# Designing a minibinder against Mycoplasma pneumoniae thioredoxin

This site on Mycoplasma pneumoniae thioredoxin posed a mixed chemical problem: hydrophobic side chains and prolines lay among lysines and a glutamate, so a binder had to cover nonpolar surface without stranding charges away from water. All structures were computed, and every statement about binding is a prediction drawn from a modelled interface, not a measurement.

Target sequence: MVTEIKSLKQLGELFASNNKVIIDFWAEWCGPCKITGPEFAKAASEVSTVAFAKVNVDEQTDIAAAYKITSLPTIVLFEKGQEKHRAIGFMPKAKIVQLVSQ

Starting minibinder, 92 residues: GLKELADRFLKVAGLNEKEFKKLLKEMAKKLKEKDPNFAEFAENFEGEEELAVAVAAMFESQKEEFKEHFKDEEKFEEAKKIVEELIKEFAQ

In silico complex, binder last:
């Protein structure tokens, strides 16, 4: 299940409740996001020990600015609330699963 | 399904699967620093589902570089519509 993040408060609650969180930063105008999004959702159905979330950067401009999101899609892995890894561009399901399984 | 749509895309592009893989591999070399996840995927994808993902990802990620591969604008627009169908299938 991929949680849609609609506020900084919700994001904070997600970090507080989950040791590992991975976030797909996306926008409607982003071509590669259209492929990465479904791949990300498939990865979420295969890995239950990690919280999967997505952030629409046009709707959550404060969140996007806080994490300095300048290119899309950007996938960020957090562990204990700390950014551990960041990847820009299309990401297939197998790579997402590999990333969160480290 | 996904394989049928991928095959239709390749037919419109004038490619068979072997030629498409070669094209993706060549593009991956150029993009290794800029888009390393696409480059790795392009070199290693297998099976019908991943072929469909490769088609859609290439089109959406590298649209301008791939546009010149099509015979004319009509063929490019036809390919675009096929990719739109692929994306709808992925969302299911």

The starting design could not be placed reliably on the target. Each mutant was made from, and compared with, the best design at that point, called the working design.

## V53L

Binder Val53, in helix 4, had no assignable contacts and was replaced by leucine. Predicted binding was about the same, and the substitution was not kept. The pose remained uncertain.

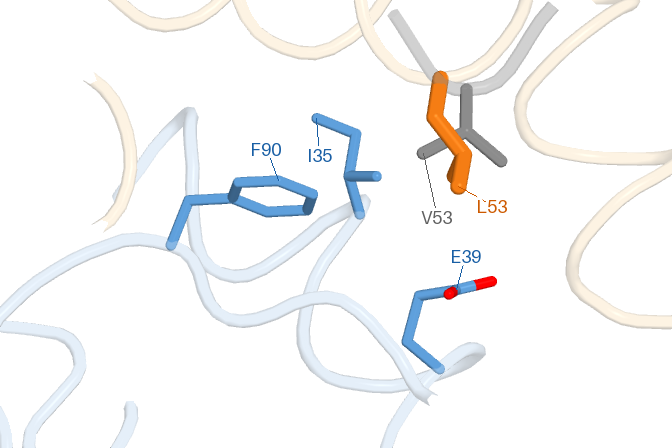
V53L with target Ile35, Glu39 and Phe90, showing the old side chain in gray, the new one in orange and target residues in blue. Here and below, any dashes link polar atoms that lie close in one sampled model; a bond that most other predictions lack is treated as absent in the text.

## A56N

Ala56 of binder helix 4, also without known partners, became the larger, polar asparagine. The mutant ranked worse. No dependable pose was available to explain why.

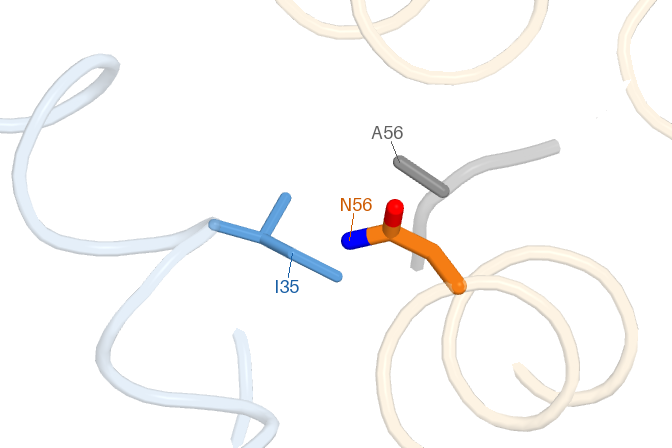
A56N with target Ile35.

## E60M

Methionine replaced the binder's charged Glu60, a helix 4 residue whose contacts were undefined. Predicted affinity decreased. With the binder still unplaced, the cause was unclear.

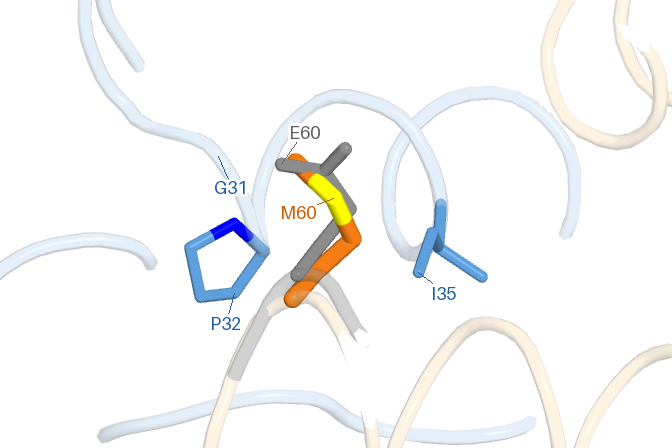
E60M with target Gly31, Pro32 and Ile35.

## D35T and A56I

Binder loop residue Asp35 became threonine and Ala56 became isoleucine; neither had established contacts. Predicted binding was weaker. No reliable pose emerged, and the two effects could not be separated.

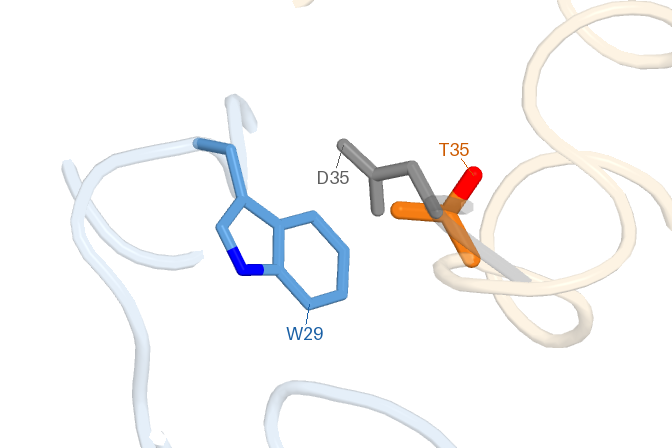
D35T with target Trp29, the old binder laid onto the new pose.

## A57L and M58S

Two binder helix 4 neighbours with unknown partners changed together, Ala57 to leucine and Met58 to serine. The ranking was essentially unchanged and the pose still unresolved, so the starting design stayed.

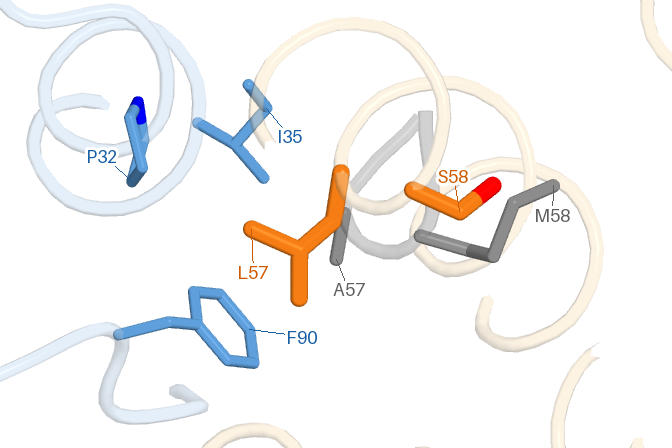
A57L and M58S with target Pro32, Ile35 and Phe90.

## F90L

The binder's Phe90, in helix 5 and without defined contacts, was reduced to leucine. The modelled interface improved greatly, and this mutant became the working design. A credible pose appeared, although Leu90 only grazed target Pro38 and Lys42. Removing an obstructive ring may therefore have mattered more than anything leucine touched.

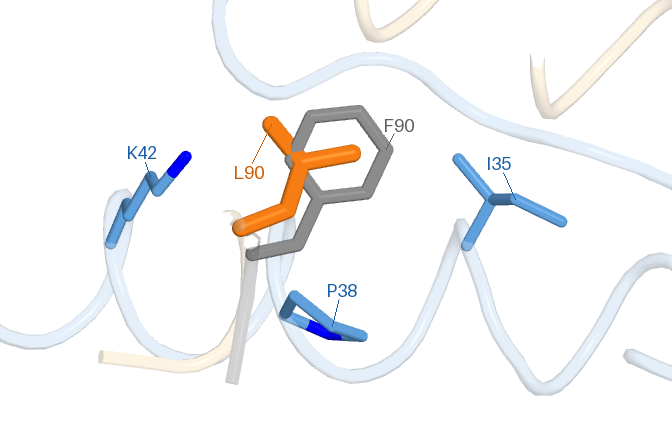
Binder F90L with target Ile35, Pro38 and Lys42.

## E60R and A91L

Binder Glu60, which rested against target Gly31 and Ile35, became arginine, while Ala91 in helix 5, which brushed target Pro38, became leucine. Predicted binding was far weaker, and the pose became unreliable. A positive charge near target Lys34 or crowding at Pro38 could have been responsible.

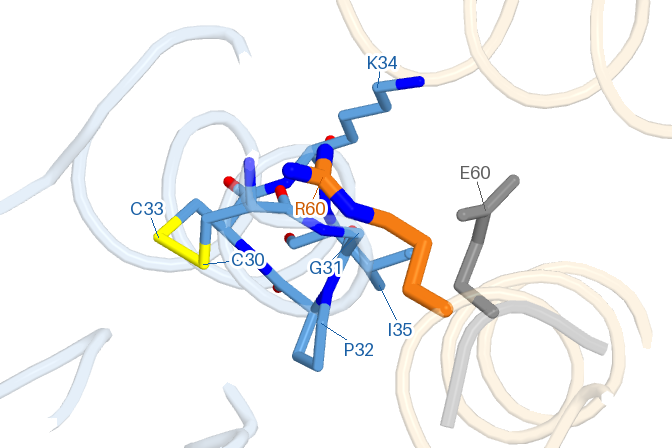
E60R laid onto the earlier design's pose, with target Cys30, Gly31, Pro32, Cys33, Lys34 and Ile35.

## S61I

Ser61 in binder helix 4 scarcely reached target Pro32 and was exchanged for isoleucine. Predicted affinity increased, and the substitution was carried forward. Ile61 lay against target Pro32 and Phe90, whose nonpolar rings probably suited a branched hydrocarbon better than a small hydroxyl group.

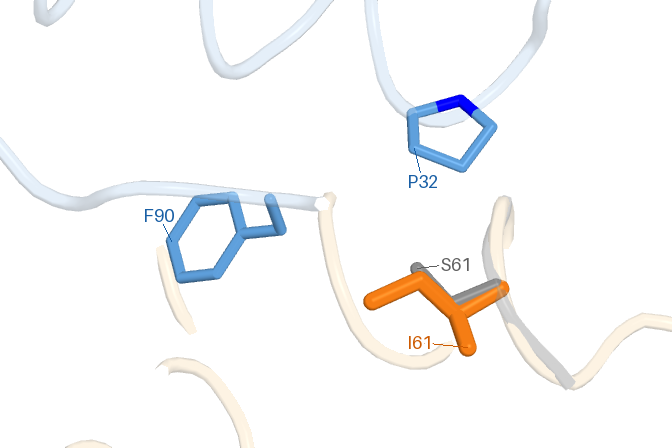
S61I with target Pro32 and Phe90.

## V53L after F90L and S61I

Leucine again replaced binder Val53, which now sat against target Glu39 and Phe90. The mutant ranked worse. Leu53 kept both partners, and binder Asp35 and Asn37 gained hydrogen bonds to the target backbone. However, binder Asn37 left target Lys95 and binder Ile61 left target Phe90, losses that may have outweighed the gains.

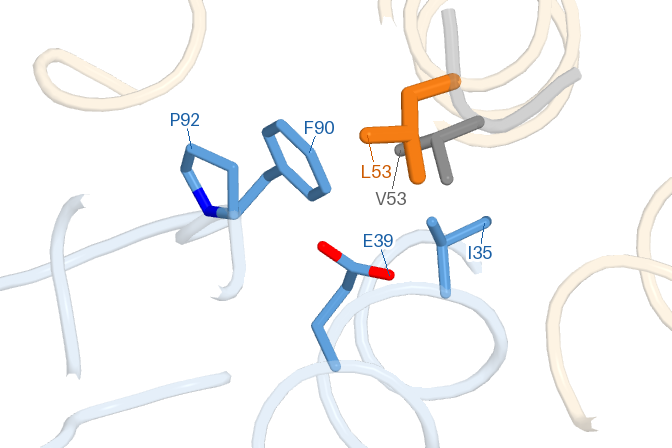
V53L with target Ile35, Glu39, Phe90 and Pro92.

## F41W

Phe41 in binder helix 3, which contacted target Phe90 and Pro92, was enlarged to tryptophan. The modelled interface deteriorated sharply. Trp41 touched the same residues, while binder Asp35 gained contacts and Asn37 lost target Lys95. The larger ring may have fitted poorly, but the contacts did not explain so large a drop.

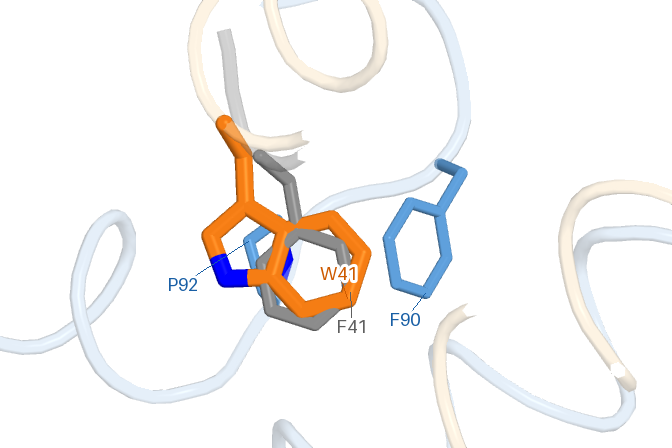
F41W with target Phe90 and Pro92.

## L51F and V53L

In binder helix 4, Leu51, with no persistent target contact, became phenylalanine, and Val53, beside target Glu39 and Phe90, became leucine. The pair was expected to reduce affinity. Phe51 stayed off the target and Leu53 additionally reached target Ile35. Among other shifts, target Lys34 lost binder Ile87 and came close to binder Lys63, possibly trading packing for repulsion.

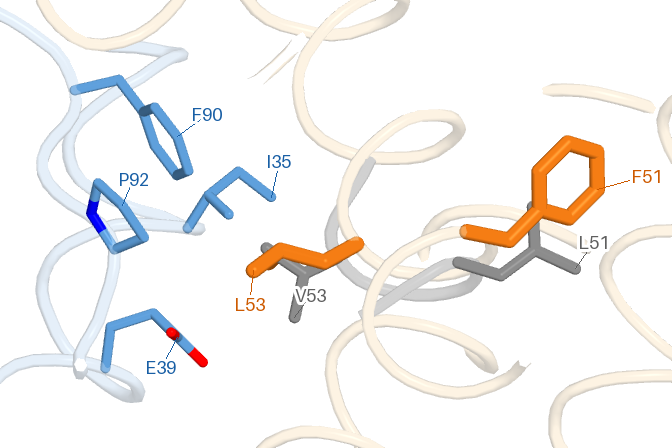
L51F and V53L with target Ile35, Glu39, Phe90 and Pro92.

## A56F and I87L

Phenylalanine replaced binder Ala56, which touched target Ile35, and leucine replaced Ile87 of binder helix 5, which leaned on target Lys34 and Ile35. Predicted affinity decreased steeply, and no trustworthy pose remained. A ring probably could not fit in alanine's space, though I87L may also have contributed.

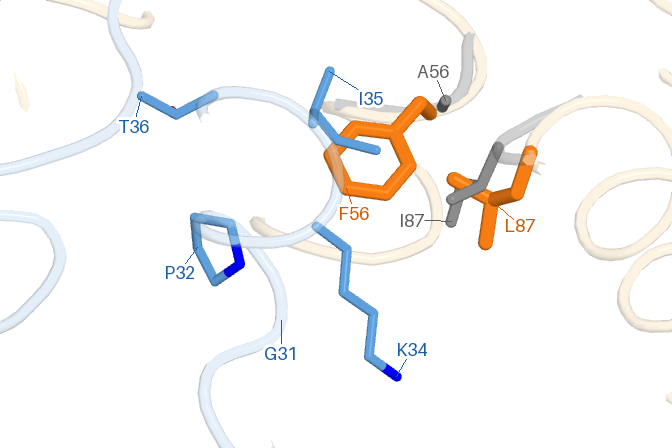
A56F and I87L laid onto the earlier design's pose, with target Gly31, Pro32, Lys34, Ile35 and Thr36.

## A28G and V53L

Ala28 in binder helix 2, which had no lasting target contact, became glycine, and Val53, against target Glu39 and Phe90, became leucine. Predicted binding was stronger, and both substitutions entered the working design.

Gly28 stayed off the target and Leu53 kept valine's partners. Other contacts shifted as they had with V53L alone, except that binder Glu49 also lost its salt bridge to target Lys42, so they did not explain the gain. Since V53L alone had ranked worse in this background, glycine apparently made the difference, perhaps by letting the helices settle differently.

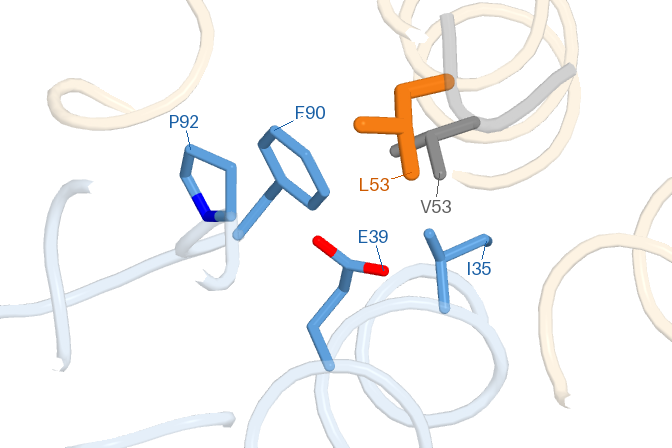
V53L with target Ile35, Glu39, Phe90 and Pro92.

## E40W

Glu40 in binder helix 3, which formed a salt bridge with target Lys95, became tryptophan. The mutant ranked far worse. Trp40 lay against target Pro92 and Lys95, but binder Asn37 lost contacts with target Ile88 and Gly89. The new packing probably could not repay those losses and the missing charge pair.

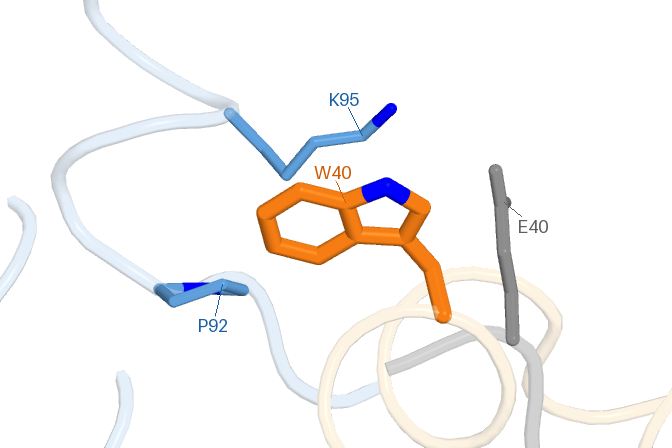
E40W with target Pro92 and Lys95.

## A57L

Binder Ala57, which touched target Phe90, was lengthened to leucine. Predicted binding was much weaker. Leu57 added target Pro32 and Ile35, yet binder Phe41 lost target Pro92 and binder Asn37 switched a hydrogen-bond partner. The added bulk may have wedged the surfaces out of alignment.

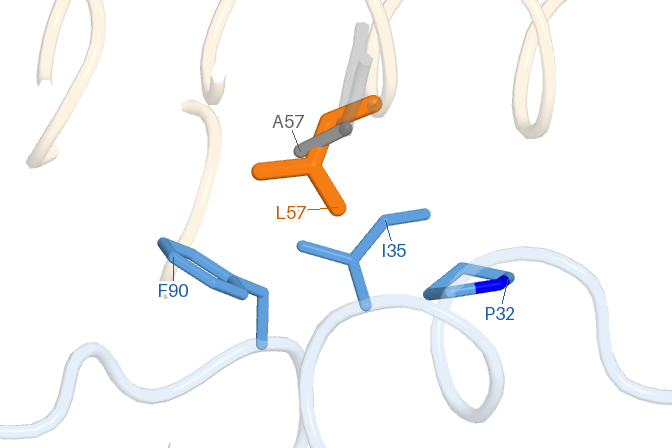
A57L with target Pro32, Ile35 and Phe90.

## L53I

Binder Leu53, in contact with target Glu39 and Phe90, became its isomer isoleucine. This was expected to reduce affinity greatly. Ile53 retained only Phe90, and binder Asn37 lost its packing against target Ile88 and Gly89, although binder Glu49 regained its salt bridge. Branching nearer the backbone seemingly fitted this working design poorly.

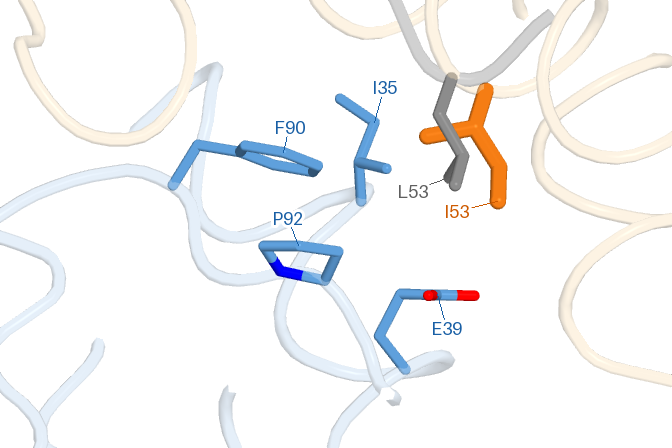
L53I with target Ile35, Glu39, Phe90 and Pro92.

## A57D

Aspartate replaced binder Ala57, next to target Phe90. The modelled interface deteriorated severely, and the binder could no longer be placed with confidence. Burying a carboxylate against nonpolar surface was the likely cost, along with the extra size.

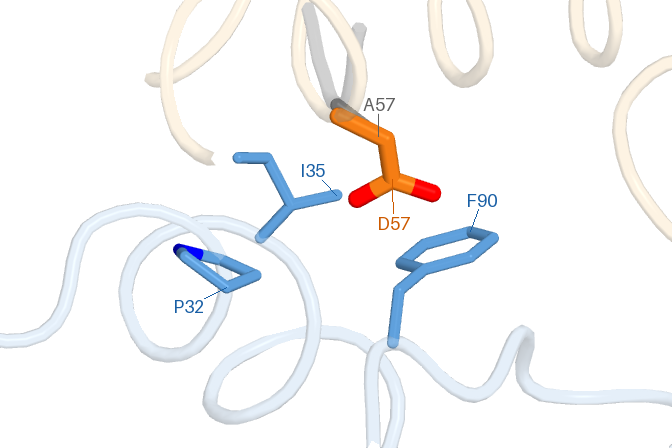
A57D laid onto the earlier design's pose, with target Pro32, Ile35 and Phe90.

## What this target wants from a binder

The best design carried A28G, V53L, S61I and F90L. It ranked far better than the start and had a confidently predicted interface.

Final sequence: GLKELADRFLKVAGLNEKEFKKLLKEMGKKLKEKDPNFAEFAENFEGEEELALAVAAMFEIQKEEFKEHFKDEEKFEEAKKIVEELIKELAQ

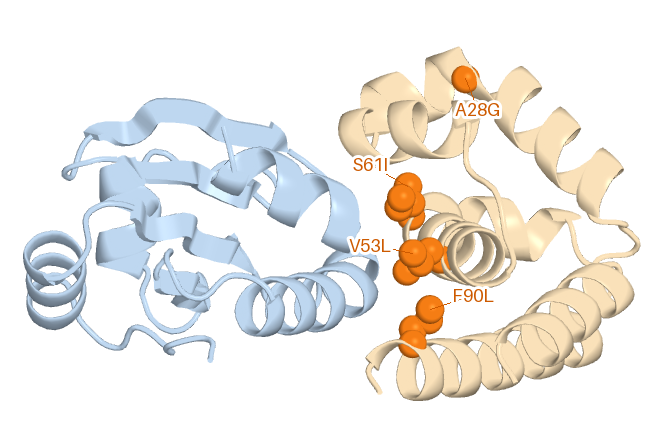
The final complex, with the target pale blue, the binder pale orange and side chains that differ from the start as orange spheres.

The predictions favored a closely fitted hydrophobic centre. Binder Phe38, Phe41, Leu53 and Ala57 surrounded target Phe90, binder Ala56 and Ile87 covered target Ile35, and binder Ile61 met target Pro32. Preferred binder side chains were alanine at 56 and 57, phenylalanine over tryptophan at 41, isoleucine over serine at 61, and leucine over phenylalanine at 90. Leucine at 53 was favored only alongside Gly28.

Around that centre, the favored design kept polar anchors. Binder Asp35 and Asn37 hydrogen-bonded to the target backbone from Ile88 to Phe90, binder Glu40 and Glu60 paired with target Lys95 and Lys34 respectively, and the binder's C-terminal backbone hydrogen-bonded to target Lys42. The predictions argued against replacing those glutamates, adding bulk or polarity at 56 and 57, or enlarging a side chain merely to touch more of the target.